# Substitutions in a nanobody designed against a PepSY domain-containing protein

The target was a PepSY domain-containing protein from Alphaproteobacteria, possibly a single domain of it.

Target sequence: MRKSLAILFLFATLGATGLARADEDDCTVPMAQWQPREAVQRVAAEQGVTVRRIKIDDGCYQINGRDASGRKVEIKVNPQTLEVIDIEYDD

Starting nanobody (VHH) sequence: QVQLVESGGGLVQAGDSLRLSCAASGRTSANLQLGWFRQAPGKERERVASIRILAGTIDYADSVKGRFTISRDNAKRTLYLQMNTLKPEDTAVYYCAAGLGGGWDYWGQGTQVTVSS

Backbone model:
């Protein structure tokens, strides 16, 4: 019941004998099929998001911005279909 | 991938209040909208209230404005419907729903609300 970090060290020290999950891109769209950055800005506007930055992360577009209430948000968007695939808030 | 489970329904008298809860599990981080729908016997399912997650926009059906309040608790992944001043016309099965885009992709099994006069 102790909250010591032994569990954290145990998993970290399992000698790499466990299979680490490979890094996985959330999007696997060839670059030739990507929509332009301006289309991603329109997605943000449709969702009421104030854009601070658009970058590429995990093979996807990522919008860093604020939602309508001013909370910092990170939104992943498929670069071909422009569908929102993940929304994370910075609390 | 999203599972929705409603609770809080029951039999109440006209004028009473009731709060419905909808617990969400699974991959909820792609949801763009959340909502409550209802279906009375012999009628089409209708939207009661909805929230657009990023825009913060809340919409109510005219029949419930001023009486019902939709809200959510992000930490508990729970959507609520506070129903005040209930009327017999509010009798229905209430459904929680979540959508990834312009539509509604995930639905709960529903919870019965019965309002007697």
């Amino acid at each position: 019941m102790r909250k010591s970090l032994a569990i954290l060290f145990l998993f970290a020290t399992l000698g790499a004998t466990g299979l680490a999950r490979a890094d996985e891109d959330d999007c696997t769209v060839p670059m030739a099929q990507w929509q332009p950055r301006e289309a991603v800005q329109r997605v943000a506007a449709e969702q009421g998001v104030t854009v601070r930055r658009i970058k590429i992360d995990d093979g996807c577009y990522q919008i860093n911005g604020r939602d309508a209430s001013g909370r910092k948000v990170e939104i992943k968007v498929n670069p071909q279909t422009l569908e929102v695939i993940d929304i994370e808030y910075d609390d | 991938q999203v599972q929705l489970v409603e609770s809080g329904g029951g039999l109440v008298q006209a004028g009473d209040s009731l709060r419905l809860s909808c617990a969400a599990s699974g991959r909820t981080s792609a949801n763009l909208q959340l909502g409550w729908f209802r279906q009375a016997p012999g009628k089409e399912r209708e939207r009661v209230a909805s929230i657009r997650i990023l825009a913060g926009t809340i919409d109510y059906a005219d029949s419930v404005k001023g009486r019902f309040t939709i809200s959510r608790d992000n930490a508990k992944r729970t959507l609520y419907l506070q129903m005040n001043t209930l009327k017999p016309e509010d009798t229905a099965v209430y459904y929680c729903a979540a959508g990834l885009g312009g539509g509604w992709d995930y639905w709960g099994q529903g919870t019965q609300v019965t309002v007697s006069s």

The site lay mainly on the target's strands, including Ile85 to Tyr89, together with nearby loops and Gln47 in a helix. Residues were numbered sequentially along each chain, not by an antibody scheme. All structures and binding outcomes were computed rather than measured. Each mutant was made from, and compared with, the running best, initially the starting design.

## Asparagine in place of Arg52

The change to asparagine at binder position 52, in CDR2, seemed to hurt predicted binding. Neither the starting design nor the mutant could be placed reliably on the target, so no contacts explained the difference.

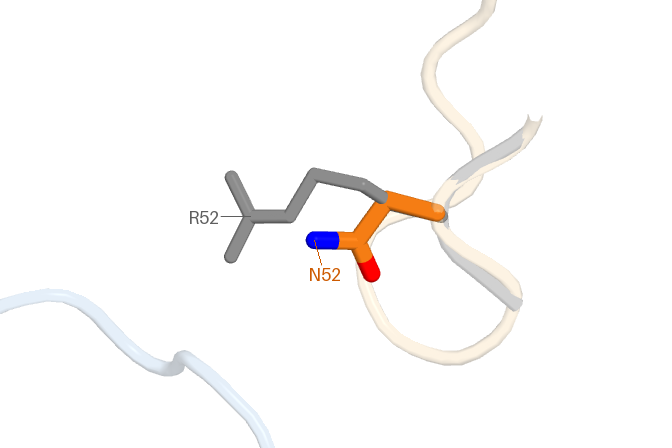
Asparagine in place of Arg52, with the old binder laid onto the new pose; old side chains are gray, new ones orange and target residues blue, though none is close enough to appear here. These views use one predicted model apiece and draw its polar contacts as dashes; the text follows the consensus of the predictions, so the two can differ.

## Tyrosine, aspartate and tryptophan in place of Arg27, Ser29 and Arg52

Once Tyr27 and Asp29 were introduced in CDR1 and Trp52 in CDR2, the nanobody became a weaker binder in the prediction. Its placement remained uncertain. The set made the binder more negative, which may have suited the acidic target poorly.

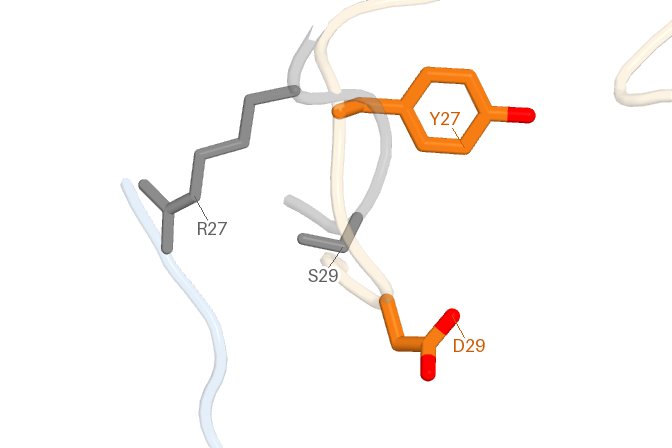
Aspartate in place of Ser29 and tyrosine in place of Arg27, with the old binder laid onto the new pose and no target residue nearby.

## Arginine in place of Leu100

The mutant with Arg100 in CDR3 looked like a far better predicted binder than the starting design and became the running best. The nanobody now took a defined position on the target. Arg100 only grazed target Glu24, too little to explain so large a gain, although general attraction to the acidic surface may have contributed.

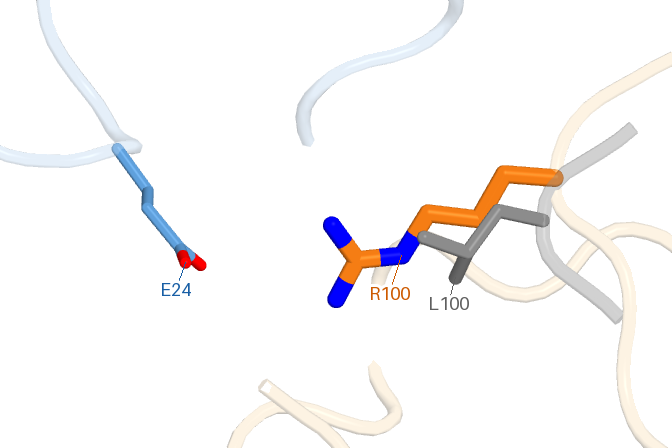
Arginine in place of Leu100, with target Glu24.

## Lysine, phenylalanine and isoleucine in place of Ser29, Ala30 and Leu54

The change to Lys29, Phe30 and Ile54 seemed to hurt predicted binding greatly. In CDR1, Ser29 had hydrogen-bonded to target Asp86 and paired backbones with target Ile87, while Ala30 had rested against target Ile85. In CDR2, Leu54 had nestled among target Gln47, Val49, Ile75 and Ile87, with a backbone hydrogen bond to target Ala68. The mutant had no dependable pose, and the loss could not be assigned to any one substitution.

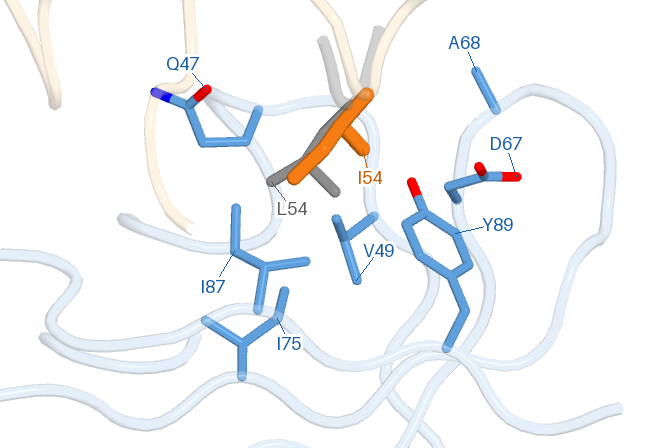
Isoleucine in place of Leu54, laid onto the earlier pose, with target residues including Gln47, Val49, Ile75 and Ile87.

## Methionine in place of Ile53

Once methionine was introduced at CDR2 position 53, predicted binding became weaker. Both side chains made only marginal contact with target Tyr89, so the contacts did not account for the decline.

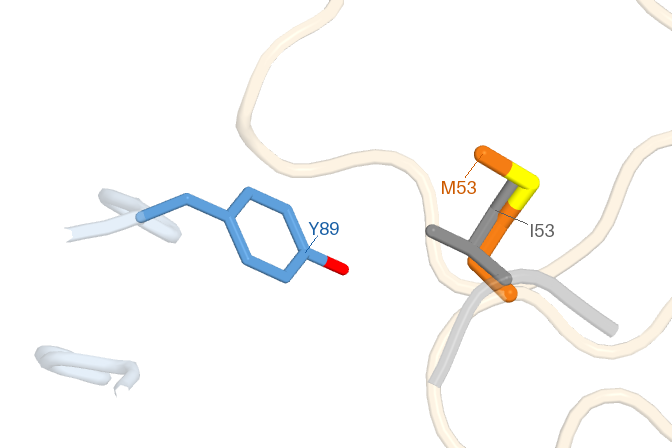
Methionine in place of Ile53, with target Tyr89.

## Tyrosine in place of Trp104

The Tyr104 mutant looked like a worse predicted binder than the running best. Neither aromatic residue at this CDR3 position touched the target consistently. The larger tryptophan ring may have supported the nanobody's own loop.

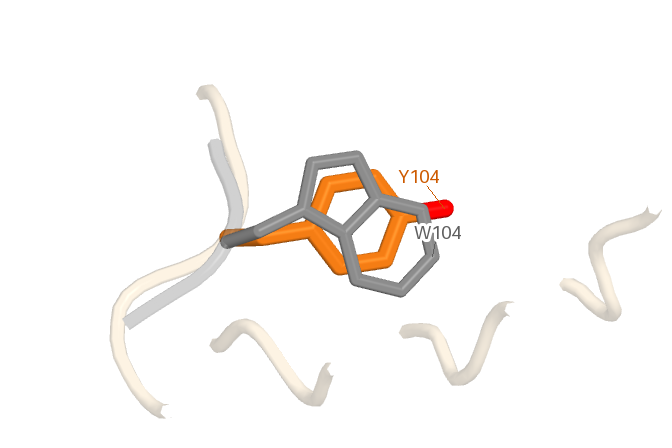
Tyrosine in place of Trp104, with no target residue close enough to be drawn.

## Tyrosine in place of Leu32

The change to tyrosine at CDR1 position 32 seemed to hurt predicted binding severely. Leucine had lain against target Gln47 and Val84, whereas the mutant could not be positioned with confidence. A larger, rigid ring with a polar tip probably fitted that space poorly.

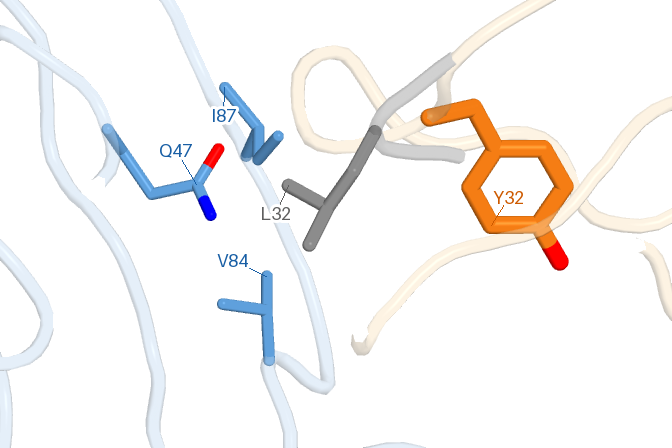
Tyrosine in place of Leu32, laid onto the earlier pose, with target Gln47, Val84 and Ile87.

## Asparagine in place of Gly101

Once asparagine was introduced at CDR3 position 101, the nanobody became a tighter binder in the model. Glycine had made no lasting contact, whereas asparagine settled against target Glu83. A compact, uncharged amide plausibly added contact without repelling the carboxylate. This mutant, carrying Arg100 and Asn101, became the running best.

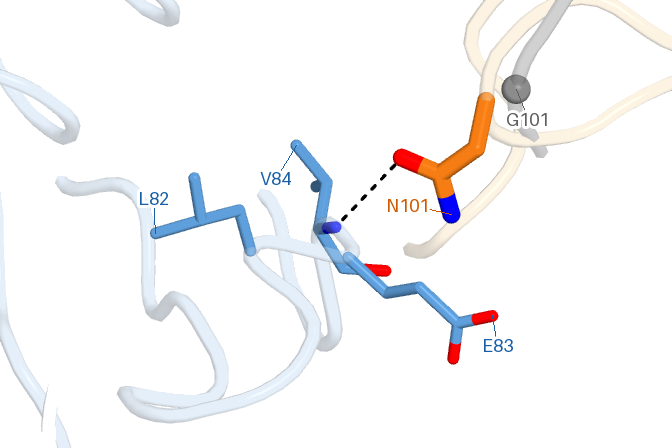
Asparagine in place of Gly101, with target Leu82, Glu83 and Val84.

## Phenylalanine, threonine and glutamate in place of Asn31, Ile53 and Leu54

The mutant with Phe31, Thr53 and Glu54 looked like a far worse predicted binder than the running best and lacked a reliable pose. Binder Asn31, in CDR1, and Ile53 had only brushed target Ile87 and Tyr89, respectively, while binder Leu54 had occupied a largely hydrophobic patch. Burying a carboxylate there was a plausible cause, although that substitution was not tested alone.

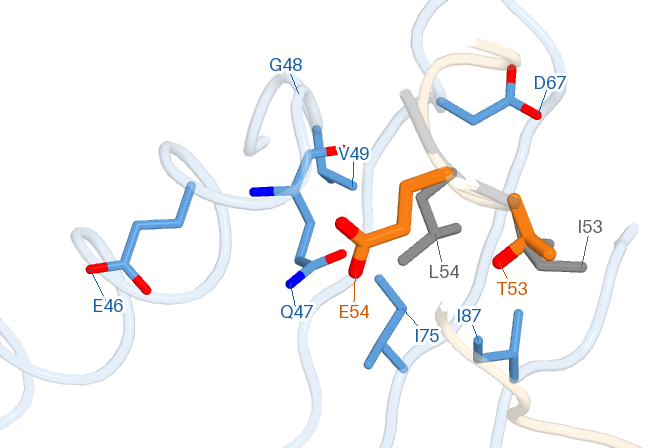
Glutamate in place of Leu54 and threonine in place of Ile53, laid onto the earlier pose, with target residues including Val49, Asp67, Ile75 and Ile87.

## Tyrosine in place of Ile53

The change to tyrosine at binder position 53 seemed to hurt predicted binding greatly, leaving the complex poorly defined. Isoleucine's light touch on target Tyr89 did not explain this. Since methionine had also done worse, a compact, branched side chain may have helped to shape CDR2 beside Leu54.

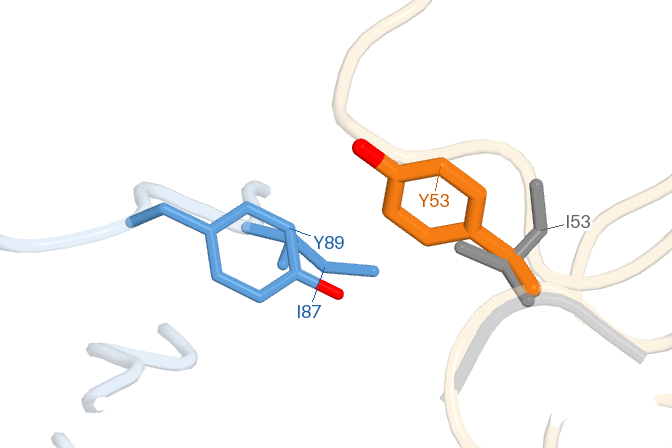
Tyrosine in place of Ile53, with target Ile87 and Tyr89.

## Tyrosine in place of Asn101

Once tyrosine was introduced at CDR3 position 101, predicted binding became far weaker. Asparagine's packing against target Glu83 gave way to a glancing contact with target Leu82. The ring was perhaps too large to sit where the amide had, whereas glycine had been too small to reach.

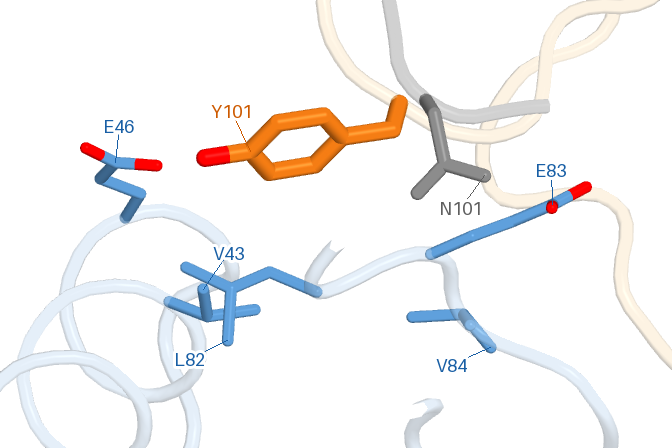
Tyrosine in place of Asn101, with target residues including Leu82, Glu83 and Val84.

## Arginine, isoleucine and phenylalanine in place of Ser29, Asn31 and Gln33

The mutant with Arg29, Ile31 and Phe33 in CDR1 looked like neither a better nor a worse predicted binder than the running best and was not kept. Arginine exchanged serine's hydrogen bond to target Asp86 for packing and a salt bridge, preserving the backbone bond to target Ile87. Binder position 31 still only skimmed that isoleucine, and position 33 still had no steady partner. The new ion pair may simply have offset the lost hydrogen bond.

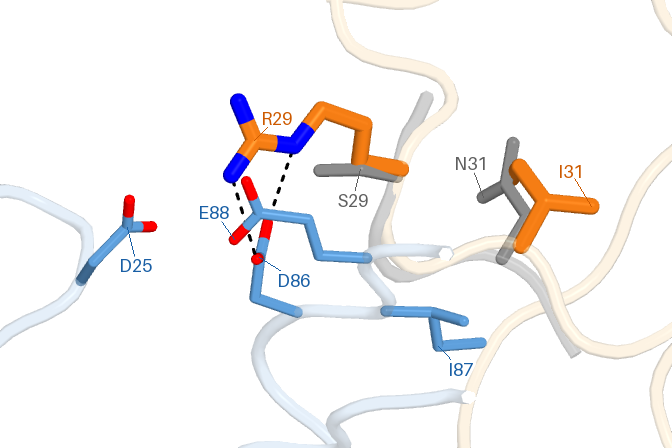
Arginine in place of Ser29 and isoleucine in place of Asn31, with target Asp25, Asp86, Ile87 and Glu88.

## Tyrosine, aspartate and leucine in place of Arg27, Ala55 and Asn101

The change to Tyr27, Asp55 and Leu101 seemed to hurt predicted binding severely, and no trustworthy pose remained. Binder Arg27 had formed salt bridges with target Glu24, Asp25 and Asp86, lain against target Glu24 and Ile85, and hydrogen-bonded to the latter's backbone. Ala55 in CDR2 had paired backbones with target Gln47, and Asn101 in CDR3 had met target Glu83. Removing a positive charge and adding a negative one probably disfavored this acidic site, but the individual effects were not separated.

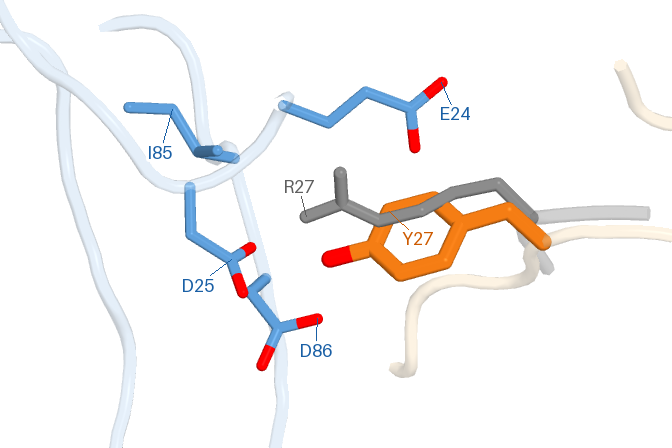
Tyrosine in place of Arg27, laid onto the earlier pose, with target Glu24, Asp25, Ile85 and Asp86.

## Leucine, isoleucine and leucine in place of Ala30, Leu54 and Arg100

Once Leu30, Ile54 and Leu100 were introduced, the nanobody became a far weaker predicted binder with no settled placement. Binder Arg100 had by then only grazed target Val84, but its removal reversed an earlier large gain. The set also added bulk facing target Ile85 and shifted the side-chain branch in the patch around target Val49 and Ile75. Any of these could have contributed.

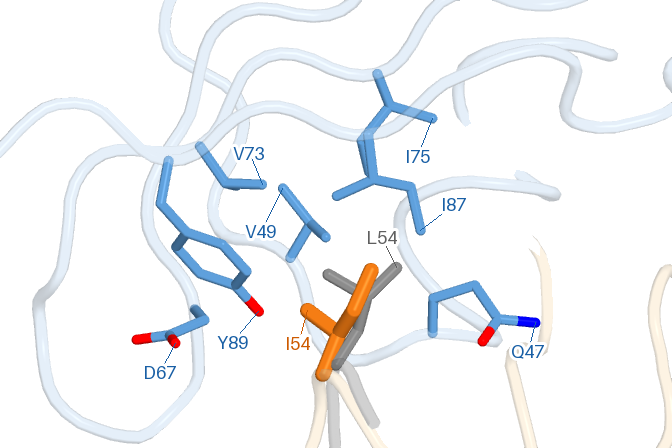
Isoleucine in place of Leu54, with target residues including Val49, Val73, Ile75 and Ile87.

## Proline in place of Leu54

The Pro54 mutant looked like a far worse predicted binder than the running best and could not be placed reliably. Proline lacked leucine's reach toward target Val49, Ile75 and Ile87. With its constrained ring and no amide hydrogen, it may also have disrupted the backbone bond to target Ala68.

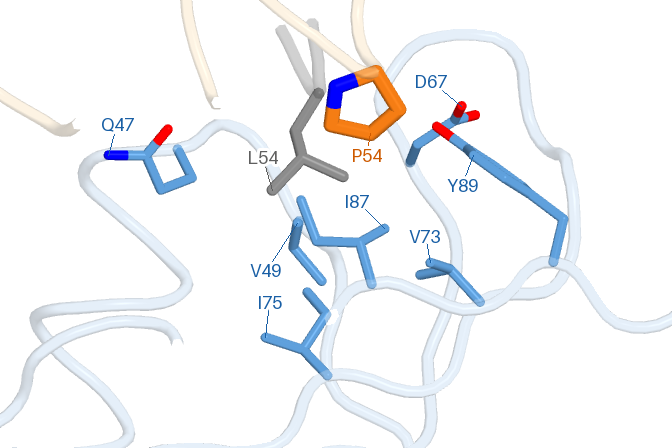
Proline in place of Leu54, laid onto the earlier pose, with target residues including Gln47, Val49, Ile75 and Ile87.

## Histidine in place of Ser29

The change to histidine at CDR1 position 29 seemed to hurt predicted binding greatly. The backbone bond to target Ile87 survived, but the hydrogen bond to target Asp86 was lost. Because arginine had been accommodated here, failure to engage the aspartate was a likelier cause than size alone.

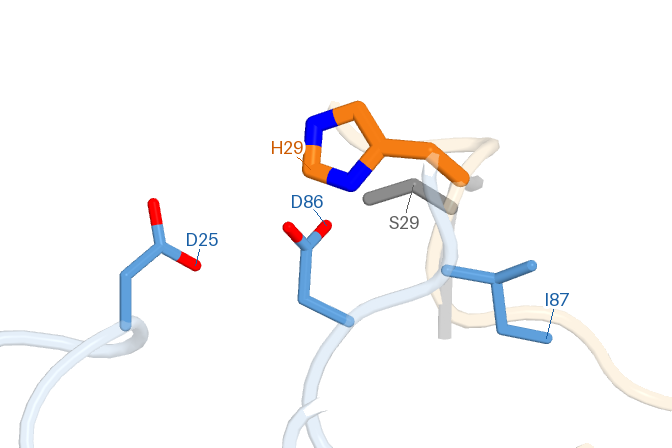
Histidine in place of Ser29, with target Asp25, Asp86 and Ile87.

## Arginine, phenylalanine and tyrosine in place of Ser29, Gln33 and Gly102

Once Arg29, Phe33 and Tyr102 were introduced, predicted binding became neither tighter nor weaker, and the running best stood. Binder Arg29 again formed a salt bridge with target Asp86, while Phe33 found no consistent partner. Tyr102 in CDR3 leaned on target Glu83, which glycine had not engaged, and binder Arg52 gained a hydrogen bond to the backbone of target Glu46. The added contacts brought no net benefit.

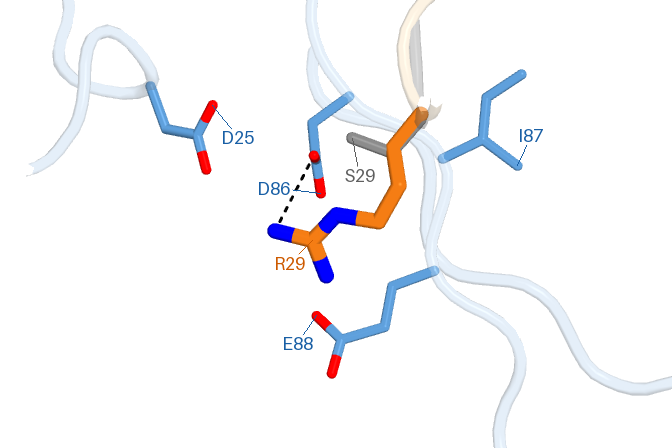
Arginine in place of Ser29, with target Asp25, Asp86, Ile87 and Glu88.

## Glycine in place of Arg27

The Gly27 mutant looked like a worse predicted binder than the running best. This CDR1 position lost its salt bridges to target Glu24, Asp25 and Asp86, along with its hold on target Ile85. Made alone, the substitution suggested that a long, positive side chain suited this acidic cluster.

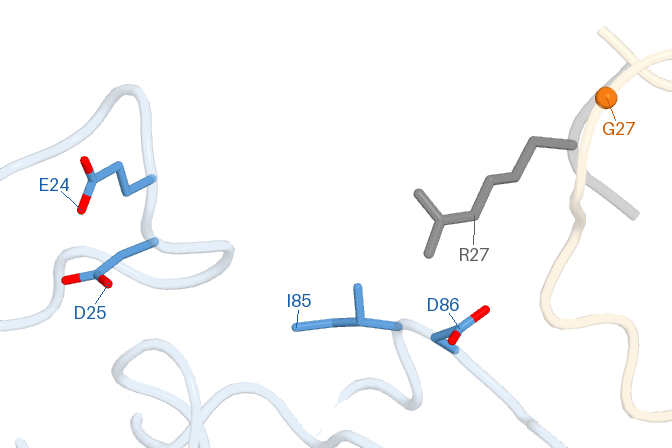
Glycine in place of Arg27, with target Glu24, Asp25, Ile85 and Asp86.

## Arginine, isoleucine and glycine in place of Ser29, Asn31 and Arg52

The change to Arg29, Ile31 and Gly52 seemed to help predicted binding, and this mutant became the running best. Where serine had hydrogen-bonded to target Asp86, arginine lay against it, formed salt bridges with both it and target Glu88, and kept the backbone bond to target Ile87. Binder Ile31, like asparagine, only brushed target Ile87, and position 52 had no stable contact before or after. Binder Arg27 lost its hydrogen bond to the backbone of target Ile85.

The bridge to target Glu88 may have helped. However, Arg29 and Ile31 had given no gain in a binder with Phe33 and Arg52, so the credit belonged to the combination.

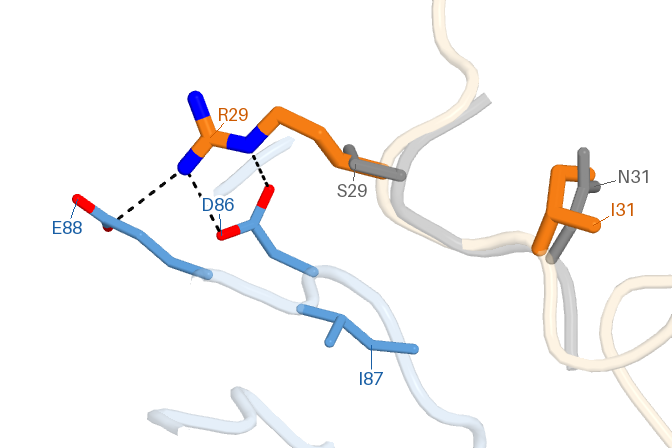
Arginine in place of Ser29 and isoleucine in place of Asn31, with target Asp86, Ile87 and Glu88.

## The design with Arg29, Ile31, Gly52, Arg100 and Asn101

The best design overall carried these five substitutions. It was predicted to bind far better than the starting design, although confidence in its modelled interface was only moderate.

Final sequence: QVQLVESGGGLVQAGDSLRLSCAASGRTRAILQLGWFRQAPGKERERVASIGILAGTIDYADSVKGRFTISRDNAKRTLYLQMNTLKPEDTAVYYCAAGRNGGWDYWGQGTQVTVSS

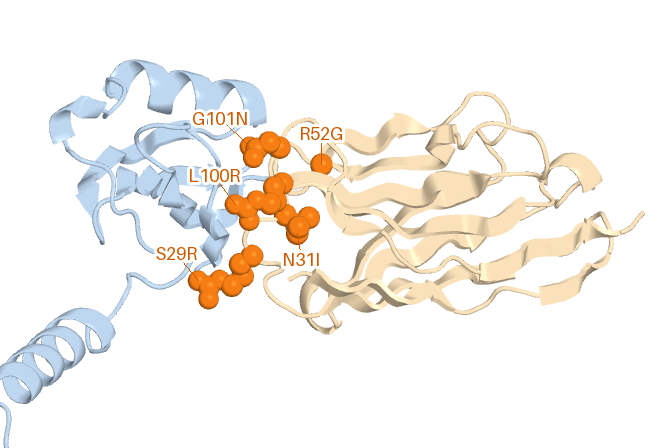
The whole final complex, with the target pale blue, the binder pale orange and the side chains that differ from the start as orange spheres.

## What the predictions favored

The predictions favored positive side chains in CDR1 facing the target's acidic residues. In the final model, binder Arg27 paired with target Asp25, and binder Arg29 with target Asp86 and Glu88. Aliphatic residues supplied most of the packing: binder Leu54 among target Gln47, Val49, Ile75 and Ile87, binder Leu32 against target Gln47 and Val84, and the small Ala30 against target Ile85. Backbone hydrogen bonds tied binder positions 29, 54 and 55 to target Ile87, Ala68 and Gln47, respectively. In CDR3, the compact, polar Asn101 was preferred beside target Glu83. Binder Arg100, Ile53 and Trp104 were also favored despite little or no direct contact.

Among single substitutions in the binder, the predictions most strongly disfavored tyrosine at positions 32, 53 and 101, histidine at 29 and proline at 54. They also disfavored removing Arg27, as well as every combination that added an acidic residue or that enlarged Ala30 while replacing Leu54.